The target is a nucleotidyltransferase domain-containing protein from Tetragenococcus halophilus.

Target sequence: MYYQSLIDKFSAKCKEVFNSHLAGVYLHGSMAMNCFNSEKSDIDLIIIVENNITNSQKIKFMDDVMKLNEQGPVKGMEFSIVQRKYCHPFVYPTPFELHFSQMHVKQYKHNPIKYIENITSGALI

Starting minibinder sequence: NDSEELREELIRLIRRLQRKFGVDAPPDALFYIEPVEPDGDDDYDEYYSFLTFLFIMQYLERNGVSEDDLEEVVEEIERIEEALRRR

Computed backbone of the complex, before any changes:
Amino acid sequence: MYYQSLIDKFSAKCKEVFNSHLAGVYLHGSMAMNCFNSEKSDIDLIIIVENNITNSQKIKFMDDVMKLNEQGPVKGMEFSIVQRKYCHPFVYPTPFELHFSQMHVKQYKHNPIKYIENITSGALI
Amino acid sequence: NDSEELREELIRLIRRLQRKFGVDAPPDALFYIEPVEPDGDDDYDEYYSFLTFLFIMQYLERNGVSEDDLEEVVEEIERIEEALRRR
């Protein structure tokens, strides 16, 4: 699989930062379909956590993933973090602890604290 | 089994939604979700349902489905969840 080492590193960072609160890490989209195109596809990931995560954890995770993202495809990595309690019963918009994609790189670098405070939901991103 | 039954319900839901709202995009990508570490994930079926529902809602919203109609779809999803739990 393209970027397998990068995905493994991403998973390892999830375990490092979220530790026992990490419930799962999921790959989806074109890479999960084996239709990956390095020029047109991003790497799509969903993280499930047992409880809300702290601002300190959000900053640590963002800083680590920003480094990994430099090794990614042109369209970069995309992820969302959701608490387990919002997975069932289903609710929409779904509350997210954190969301990131390549289009957010400059926003995060400019003001990390403001960025993590503005995350709200899984409505169209 | 339960995962195949869920998949069949989701396919039927998507076909109803395509007919009702006239949405054009194919839904195949919505069903491709893999755990990064497959050996240690006992909760995959639970999270598969959630992620598929989330992606369906995002797909409909991207295709211009109104907020009121999205709320109706959430109610339909809740009925599917309830039906699967009673088995």
């Amino acid at each position: 699989m393209y970027y397998q080492s990068l995905i493994d590193k991403f998973s390892a960072k999830c375990k490092e930062v979220f530790n026992s609160h990490l419930a799962g890490v999921y790959l989806h989209g074109s890479m999960a379909m084996n239709c990956f195109n390095s020029e047109k596809s991003d790497i799509d990931l969903i993280i499930i956590v047992e409880n809300n995560i702290t601002n300190s954890q959000k900053i640590k995770f963002m800083d680590d993933v920003m480094k990994l993202n430099e090794q990614g495809p042109v369209k970069g990595m995309e992820f969302s973090i959701v608490q387990r309690k919002y997975c069932h019963p289903f609710v929409y918009p779904t509350p997210f602890e954190l969301h990131f994609s390549q289009m957010h790189v400059k926003q995060y670098k400019h003001n990390p604290i403001k960025y993590i405070e503005n995350i709200t939901s899984g409505a169209l991103i | 089994n339960d995962s195949e039954e869920l998949r069949e319900e989701l396919i039927r839901l998507i076909r109803r939604l395509q007919r009702k709202f006239g949405v054009d995009a194919p839904p195949d990508a919505l069903f491709y979700i893999e755990p990064v570490e497959p050996d240690g994930d006992d909760d995959y079926d639970e999270y598969y349902s959630f992620l598929t529902f989330l992606f369906i809602m995002q797909y409909l919203e991207r295709n211009g489905v109104s907020e009121d109609d999205l709320e109706e779809v959430v109610e339909e999803i809740e009925r599917i969840e309830e039906a699967l739990r009673r088995r």

All structures and outcomes described here are computed predictions, plausible but unverified by measurement.

## Positions 29, 51, 53 and 62

After A29I, L51Q, F53D and R62K, the binder is predicted to hold the target more loosely than does the parent sequence, meaning the best design so far. Binder Leu51 rests against target Tyr26 and Ile46, whereas Gln51 only grazes His28 and Ile46. Binder Asp53 puts a charge beside target Phe90, and Lys62 loses target Leu124. Polar groups probably suit these hydrophobic surfaces poorly.

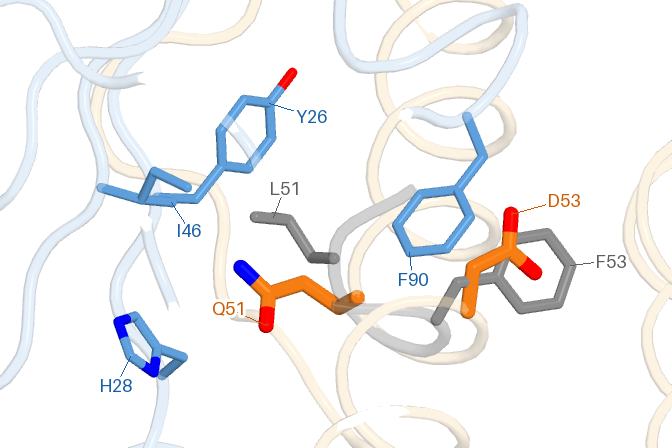
L51Q and F53D, with old side chains gray, new ones orange, and target Tyr26, His28, Ile46 and Phe90 blue. Each close-up shows one of several predicted models, with close polar atoms joined by dashes; only those that persist from model to model count as bonds in the text.

## Positions 29 and 36

Judged against the parent sequence, A29K and V36H confer diminished predicted binding. Binder Val36 touches target Ile7 and Val25 and shares a backbone hydrogen bond with the latter. Histidine exchanges these for target Leu22, and the binder shifts, suggesting that a compact, branched residue better supports the backbone pairing.

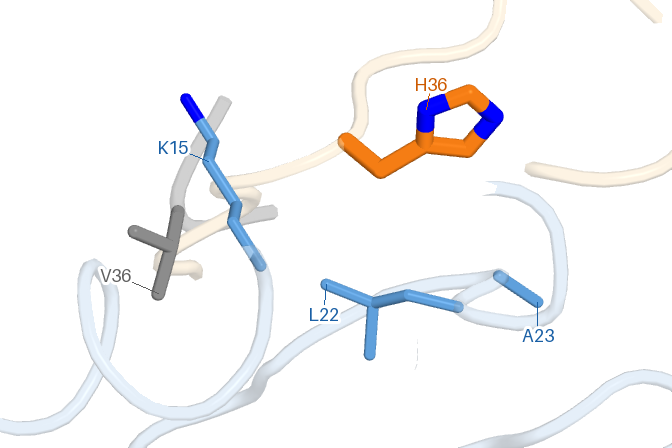
V36H near target Lys15, Leu22 and Ala23, with the old binder laid onto the new pose.

## Positions 33 and 57

The I33M, M57F candidate is predicted to bind far worse than the parent sequence. Both positions keep their target partners, but binder Leu54 and Gln58 lose target Tyr92. A rigid ring at 57 may disturb neighboring packing that flexible methionine allows.

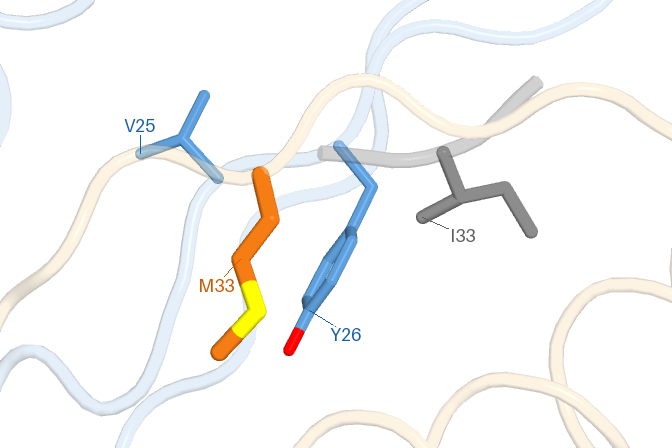
I33M near target Val25 and Tyr26, with the old binder superimposed on the new pose.

## Positions 32 and 61

After Y32P and E61R, the modelled hold on the target is looser. Binder Tyr32 lies against target Ala32 and Met33, while proline meets Tyr26 instead. Binder Arg61 retains a hydrogen bond to target Tyr92 but loses the one to the Leu124 backbone. Either change could be responsible.

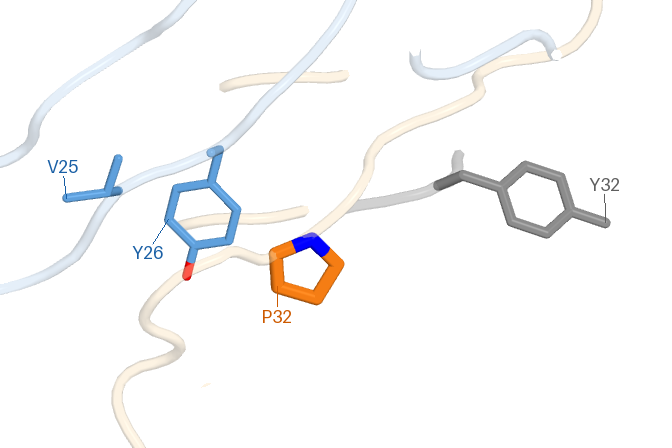
Y32P near target Val25 and Tyr26, with the old binder laid onto the new pose.

## Positions 35, 67, 78 and 85

Together, P35A, E67Q, E78R and R85D confer improved predicted binding. Binder Glu78 hardly reaches target Phe90, whereas arginine, a long hydrogen-bond donor, engages its backbone. Binder Ala35 and Asp85 preserve contacts with target Tyr26 and His88, respectively, and Gln67 has no steady partner. The new bond is a plausible, though not isolated, cause. All four changes enter the parent sequence.

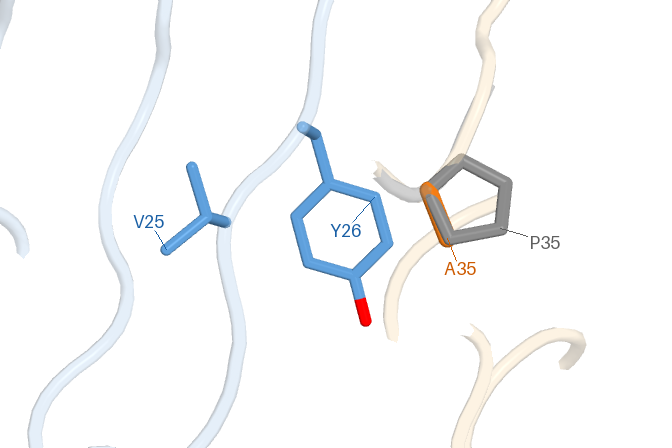
P35A beside target Val25 and Tyr26.

## Positions 34 and 57

Compared with this new parent, the E34K, M57Y candidate has worse computed binding. Binder Lys34 touches target Tyr26 but gives up a backbone hydrogen bond with Leu27. Binder Tyr57 still meets target Phe90 and Tyr92, so the cost may lie in the lost bond or in the ring's fit.

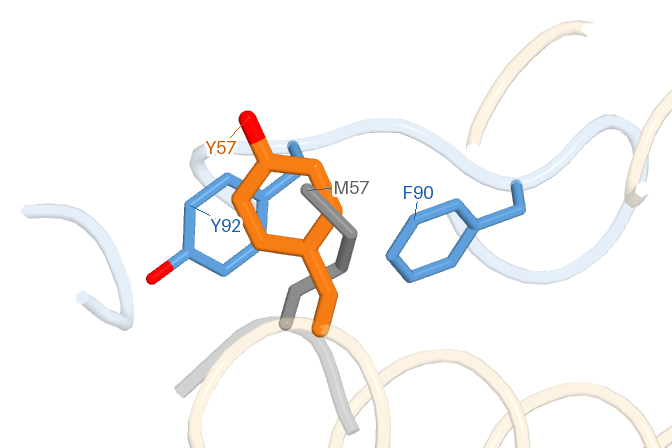
M57Y beside target Phe90 and Tyr92.

## Positions 28, 35, 54 and 78

After D28N, A35S, L54A and R78F, the binder is expected to hold on far more loosely. Shortening binder Leu54 removes its contact with target Tyr92, Ser35 leaves target Tyr26, and Phe78 cannot supply arginine's hydrogen bond to target Phe90. The binder shifts, probably because several supports disappear together.

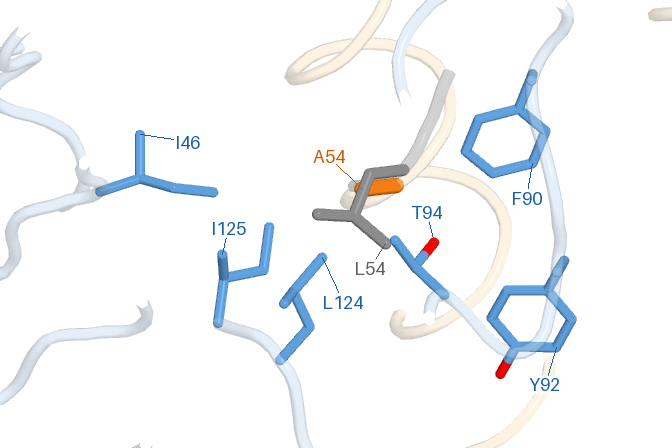
L54A among target Ile46, Phe90, Tyr92, Thr94, Leu124 and Ile125.

## Positions 34 and 37

Against the parent sequence, E34I and E37A confer essentially no change in predicted binding. Binder Ile34 keeps the backbone bond with target Leu27 and adds contact with Ala32. Binder Ala37 trades a salt bridge to target Lys15 for packing and backbone pairing with Val25. Gains and losses seem to balance, and neither change is kept.

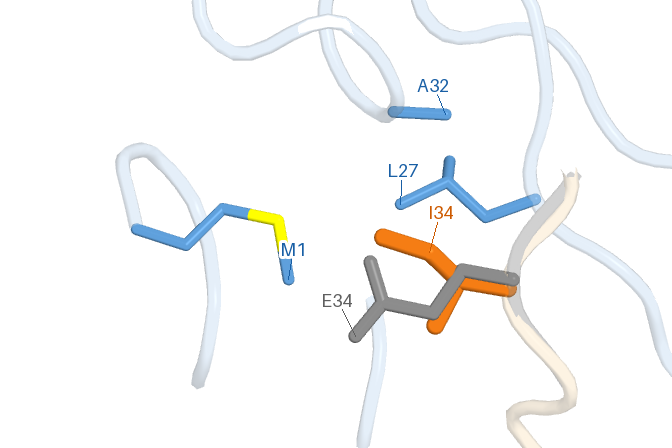
E34I near target Met1, Leu27 and Ala32.

## Positions 37, 51, 53 and 55

The E37W, L51W, F53R, F55L candidate is predicted to bind worse. Binder Trp37 spreads across target Lys15, Leu22, Ala23 and Gly24. However, binder Trp51 loses target Tyr26, Leu55 lacks phenylalanine's contacts with target His28 and Ile46, and Arg53 brings charge to target Phe90. These disturbances may outweigh any benefit at 37.

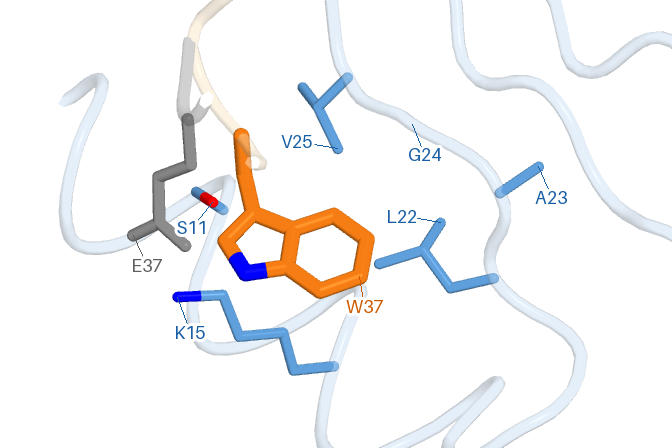
E37W beside target Ser11, Lys15 and Leu22 through Val25.

## Positions 33 and 55

With I33P and F55P, the predicted grip loosens. Binder position 33 loses target Tyr26, and position 55 loses target His28 and Ile46. Proline has little reach and lacks the amide hydrogen that helices rely on, so it may weaken both packing and local structure.

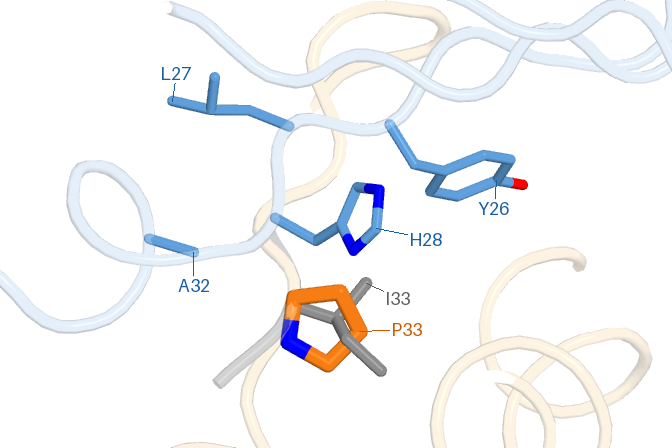
I33P near target Tyr26, Leu27, His28 and Ala32.

## Positions 29 and 57

Relative to the parent sequence, A29K and M57L diminish modelled binding. Binder Lys29 gains target Met33, and Leu57 keeps target Phe90 and Tyr92, although binder Phe55 loses target Ile46. The contacts offer no clear explanation.

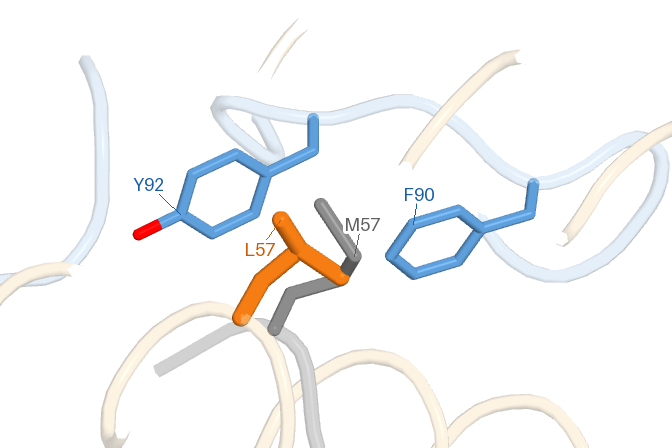
M57L beside target Phe90 and Tyr92.

## Positions 37 and 44

The E37F, Y44Q candidate has better computed binding than the parent sequence. In place of a salt bridge, binder Phe37 lies along target Lys15 and Leu22 through Val25, pairing with the Val25 backbone. Binder Gln44 only brushes target Tyr26. The ring resembles the earlier Trp37 and may help by covering nonpolar surface, this time with binder Leu51, Phe53 and Phe55 intact. Both changes are carried forward.

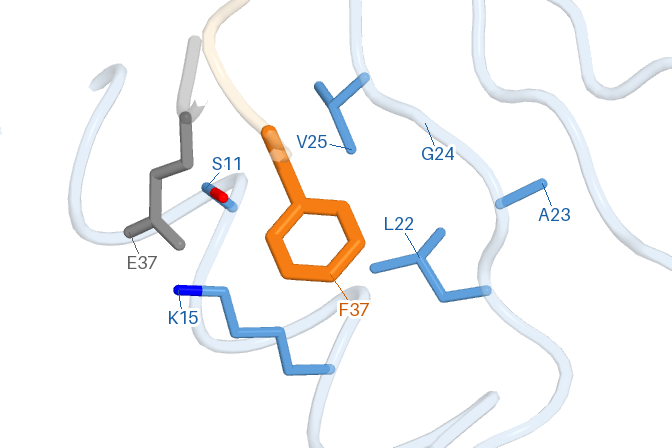
E37F beside target Ser11, Lys15 and Leu22 through Val25.

## Positions 32 and 61 revisited

After Y32Q and E61K, the binder is predicted to hold on about as tightly as its parent. Binder Gln32 keeps target Ala32 and Met33 and adds a backbone bond with Gly29. Position 61 transfers its hydrogen bond from target Tyr92 to the Ala123 backbone. The exchanges appear to cancel, and the parent sequence stands.

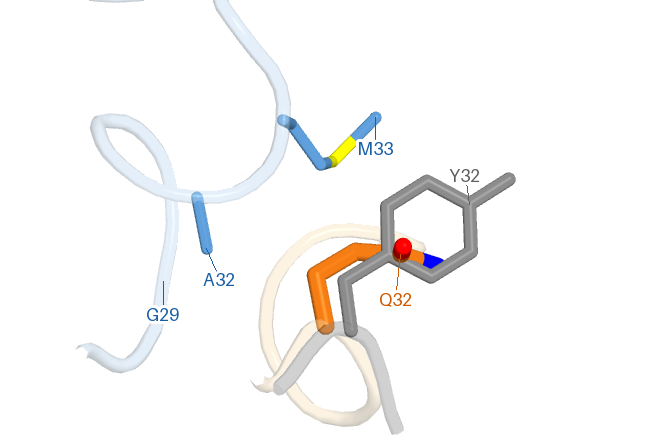
Y32Q near target Gly29, Ala32 and Met33.

## Positions 74 and 81

V74W and E81W confer greatly diminished predicted binding. Binder Glu81 fits against the target loop of His88, Pro89 and Phe90 and bonds to its backbone, whereas Trp81 engages only His88. Although binder Trp74 gains a hydrogen bond to target Phe90, two bulky rings may be more than this loop accommodates.

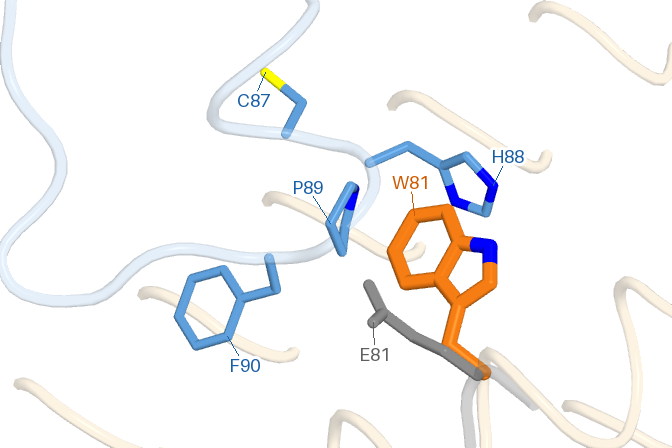
E81W beside target Cys87, His88, Pro89 and Phe90.

## Positions 46 and 81

The E46Y, E81T candidate is expected to bind worse than the parent sequence. Binder Tyr46 forfeits a salt bridge with target Arg84. Binder Thr81 touches target His88 but seems too short to reach Pro89 and Phe90. Both losses could contribute.

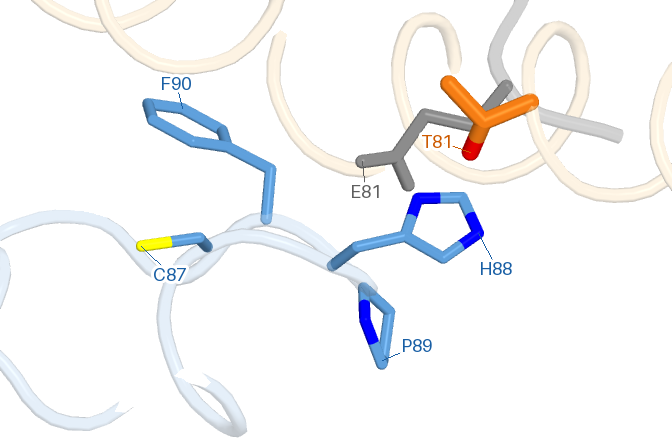
E81T beside target Cys87, His88, Pro89 and Phe90.

## Positions 29, 43, 55 and 57

After A29R, D43V, F55Y and M57L, the modelled hold is looser. Binder Val43 gains target Tyr26, but Tyr55 loses target His28, Arg29 only skims target Met33, and Gln58 releases target Ile125. The added hydroxyl may be unwelcome at 55, though Leu57 also recurs from an earlier unfavorable candidate.

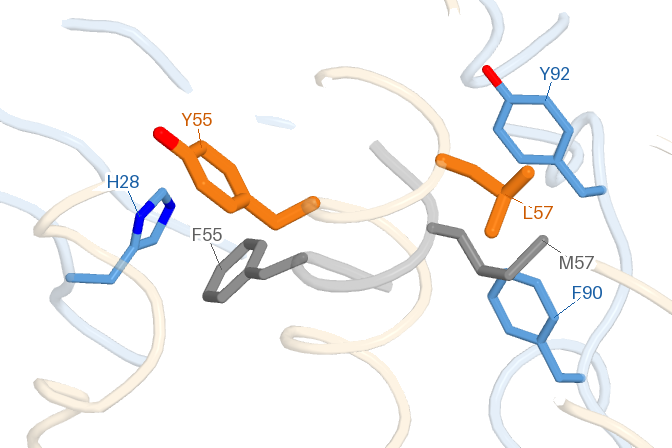
M57L and F55Y near target His28, Phe90 and Tyr92.

## Positions 29, 37, 57 and 74

Judged against the parent sequence, A29K, F37E, M57S and V74A sharply reduce predicted binding. Binder Glu37 surrenders phenylalanine's broad contact and backbone bond, Ser57 no longer reaches target Phe90 or Tyr92, and Lys29 loses target Met33. The binder repositions, plausibly because separate hydrophobic patches are lost at once.

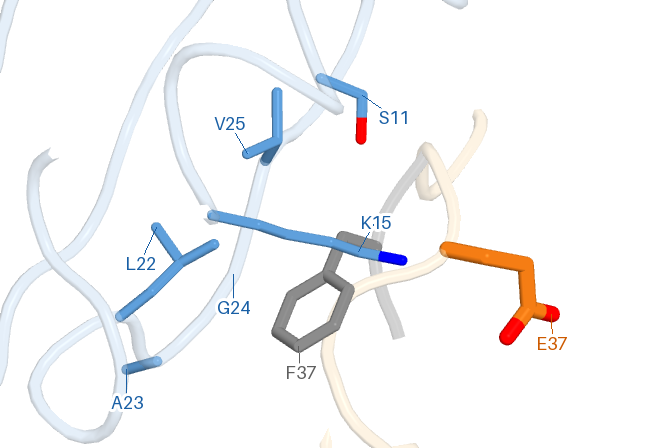
F37E near target Ser11, Lys15 and Leu22 through Val25.

## Positions 42 and 81

The D42E, E81Q candidate is predicted to bind better. Binder position 42 has no steady partner before or after. Binder Gln81 preserves the fit against target His88, Pro89 and Phe90 while bonding to the backbones of both Cys87 and Phe90. Unlike charged glutamate, its amide can donate hydrogen bonds, and its similar shape probably avoids the difficulties of tryptophan and threonine. Both changes join the parent sequence.

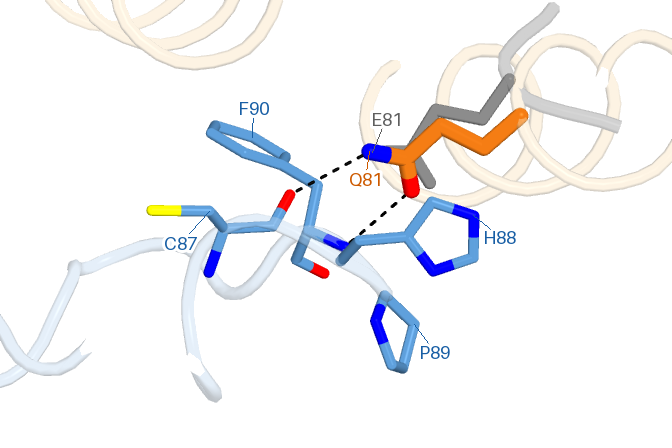
E81Q beside target Cys87, His88, Pro89 and Phe90.

## Positions 32 and 34

After Y32Q and E34K, the binder is expected to hold on more loosely. Binder Tyr32's hydrogen bond to target Leu27 gives way to backbone pairing of Gln32 with target Gly29 and Lys34 with target Leu27. The binder shifts, its Phe31 ceding target Ala32 and Met33 to Gln32, and its Tyr47 leaving target Ala23. The new bonds apparently do not repay this rearrangement.

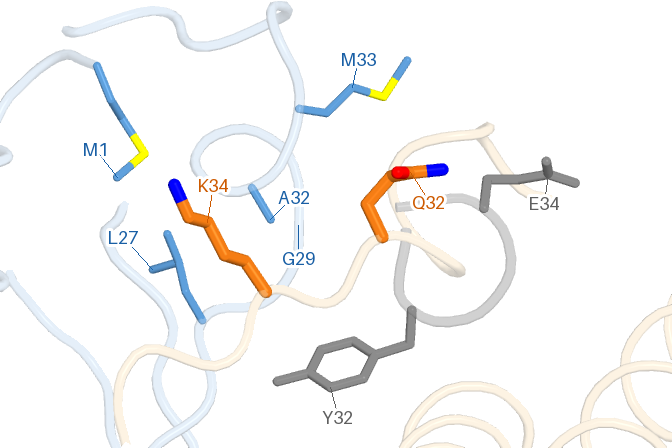
Y32Q and E34K near target Leu27, Gly29, Ala32 and Met33, with the old binder laid onto the new pose.

## What the predictions favor

The best design carries P35A, E37F, D42E, Y44Q, E67Q, E78R, E81Q and R85D. It is predicted to bind far better than the start, with a confidently modelled interface.

Final sequence: NDSEELREELIRLIRRLQRKFGVDAPPDALFYIEAVFPDGDEDQDEYYSFLTFLFIMQYLERNGVSQDDLEEVVEEIRRIQEALDRR

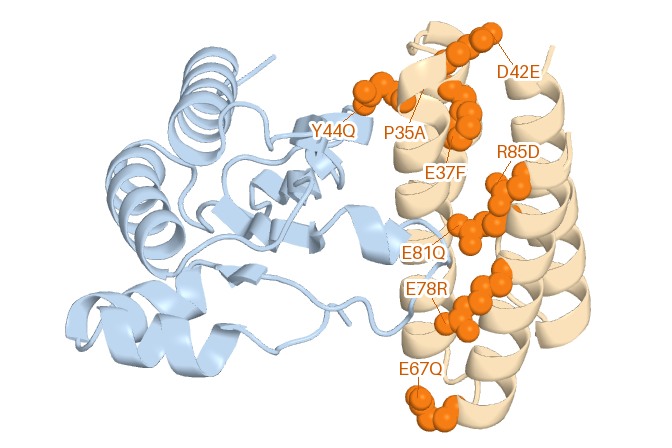
The final complex, with the target pale blue, the binder pale orange, and side chains that differ from the start as orange spheres.

The predictions favor a hydrophobic face on the binder's third helix. Binder Tyr47 and Leu51 cover target Tyr26, Phe55 meets target His28, and Phe50, Phe53, Leu54 and Met57 gather around target Phe90 and Tyr92. Flexible methionine appears preferable at 57, since every candidate replacing it fares worse, although always alongside other changes.

Around this face, they favor well-placed polar groups: binder Glu46 opposite target Arg84, Gln44 bonding to target Tyr26, and the donors Arg78 and Gln81 reaching the target backbone around Phe90. Phenylalanine at binder position 37 accompanies an improvement but has no steady contact in the final model, so its role is less certain.

The predictions disfavor candidates that put charge or small residues on the hydrophobic face, introduce helical prolines, or make position 81 much bulkier or shorter. Added contacts appear most useful when the central packing stays in place.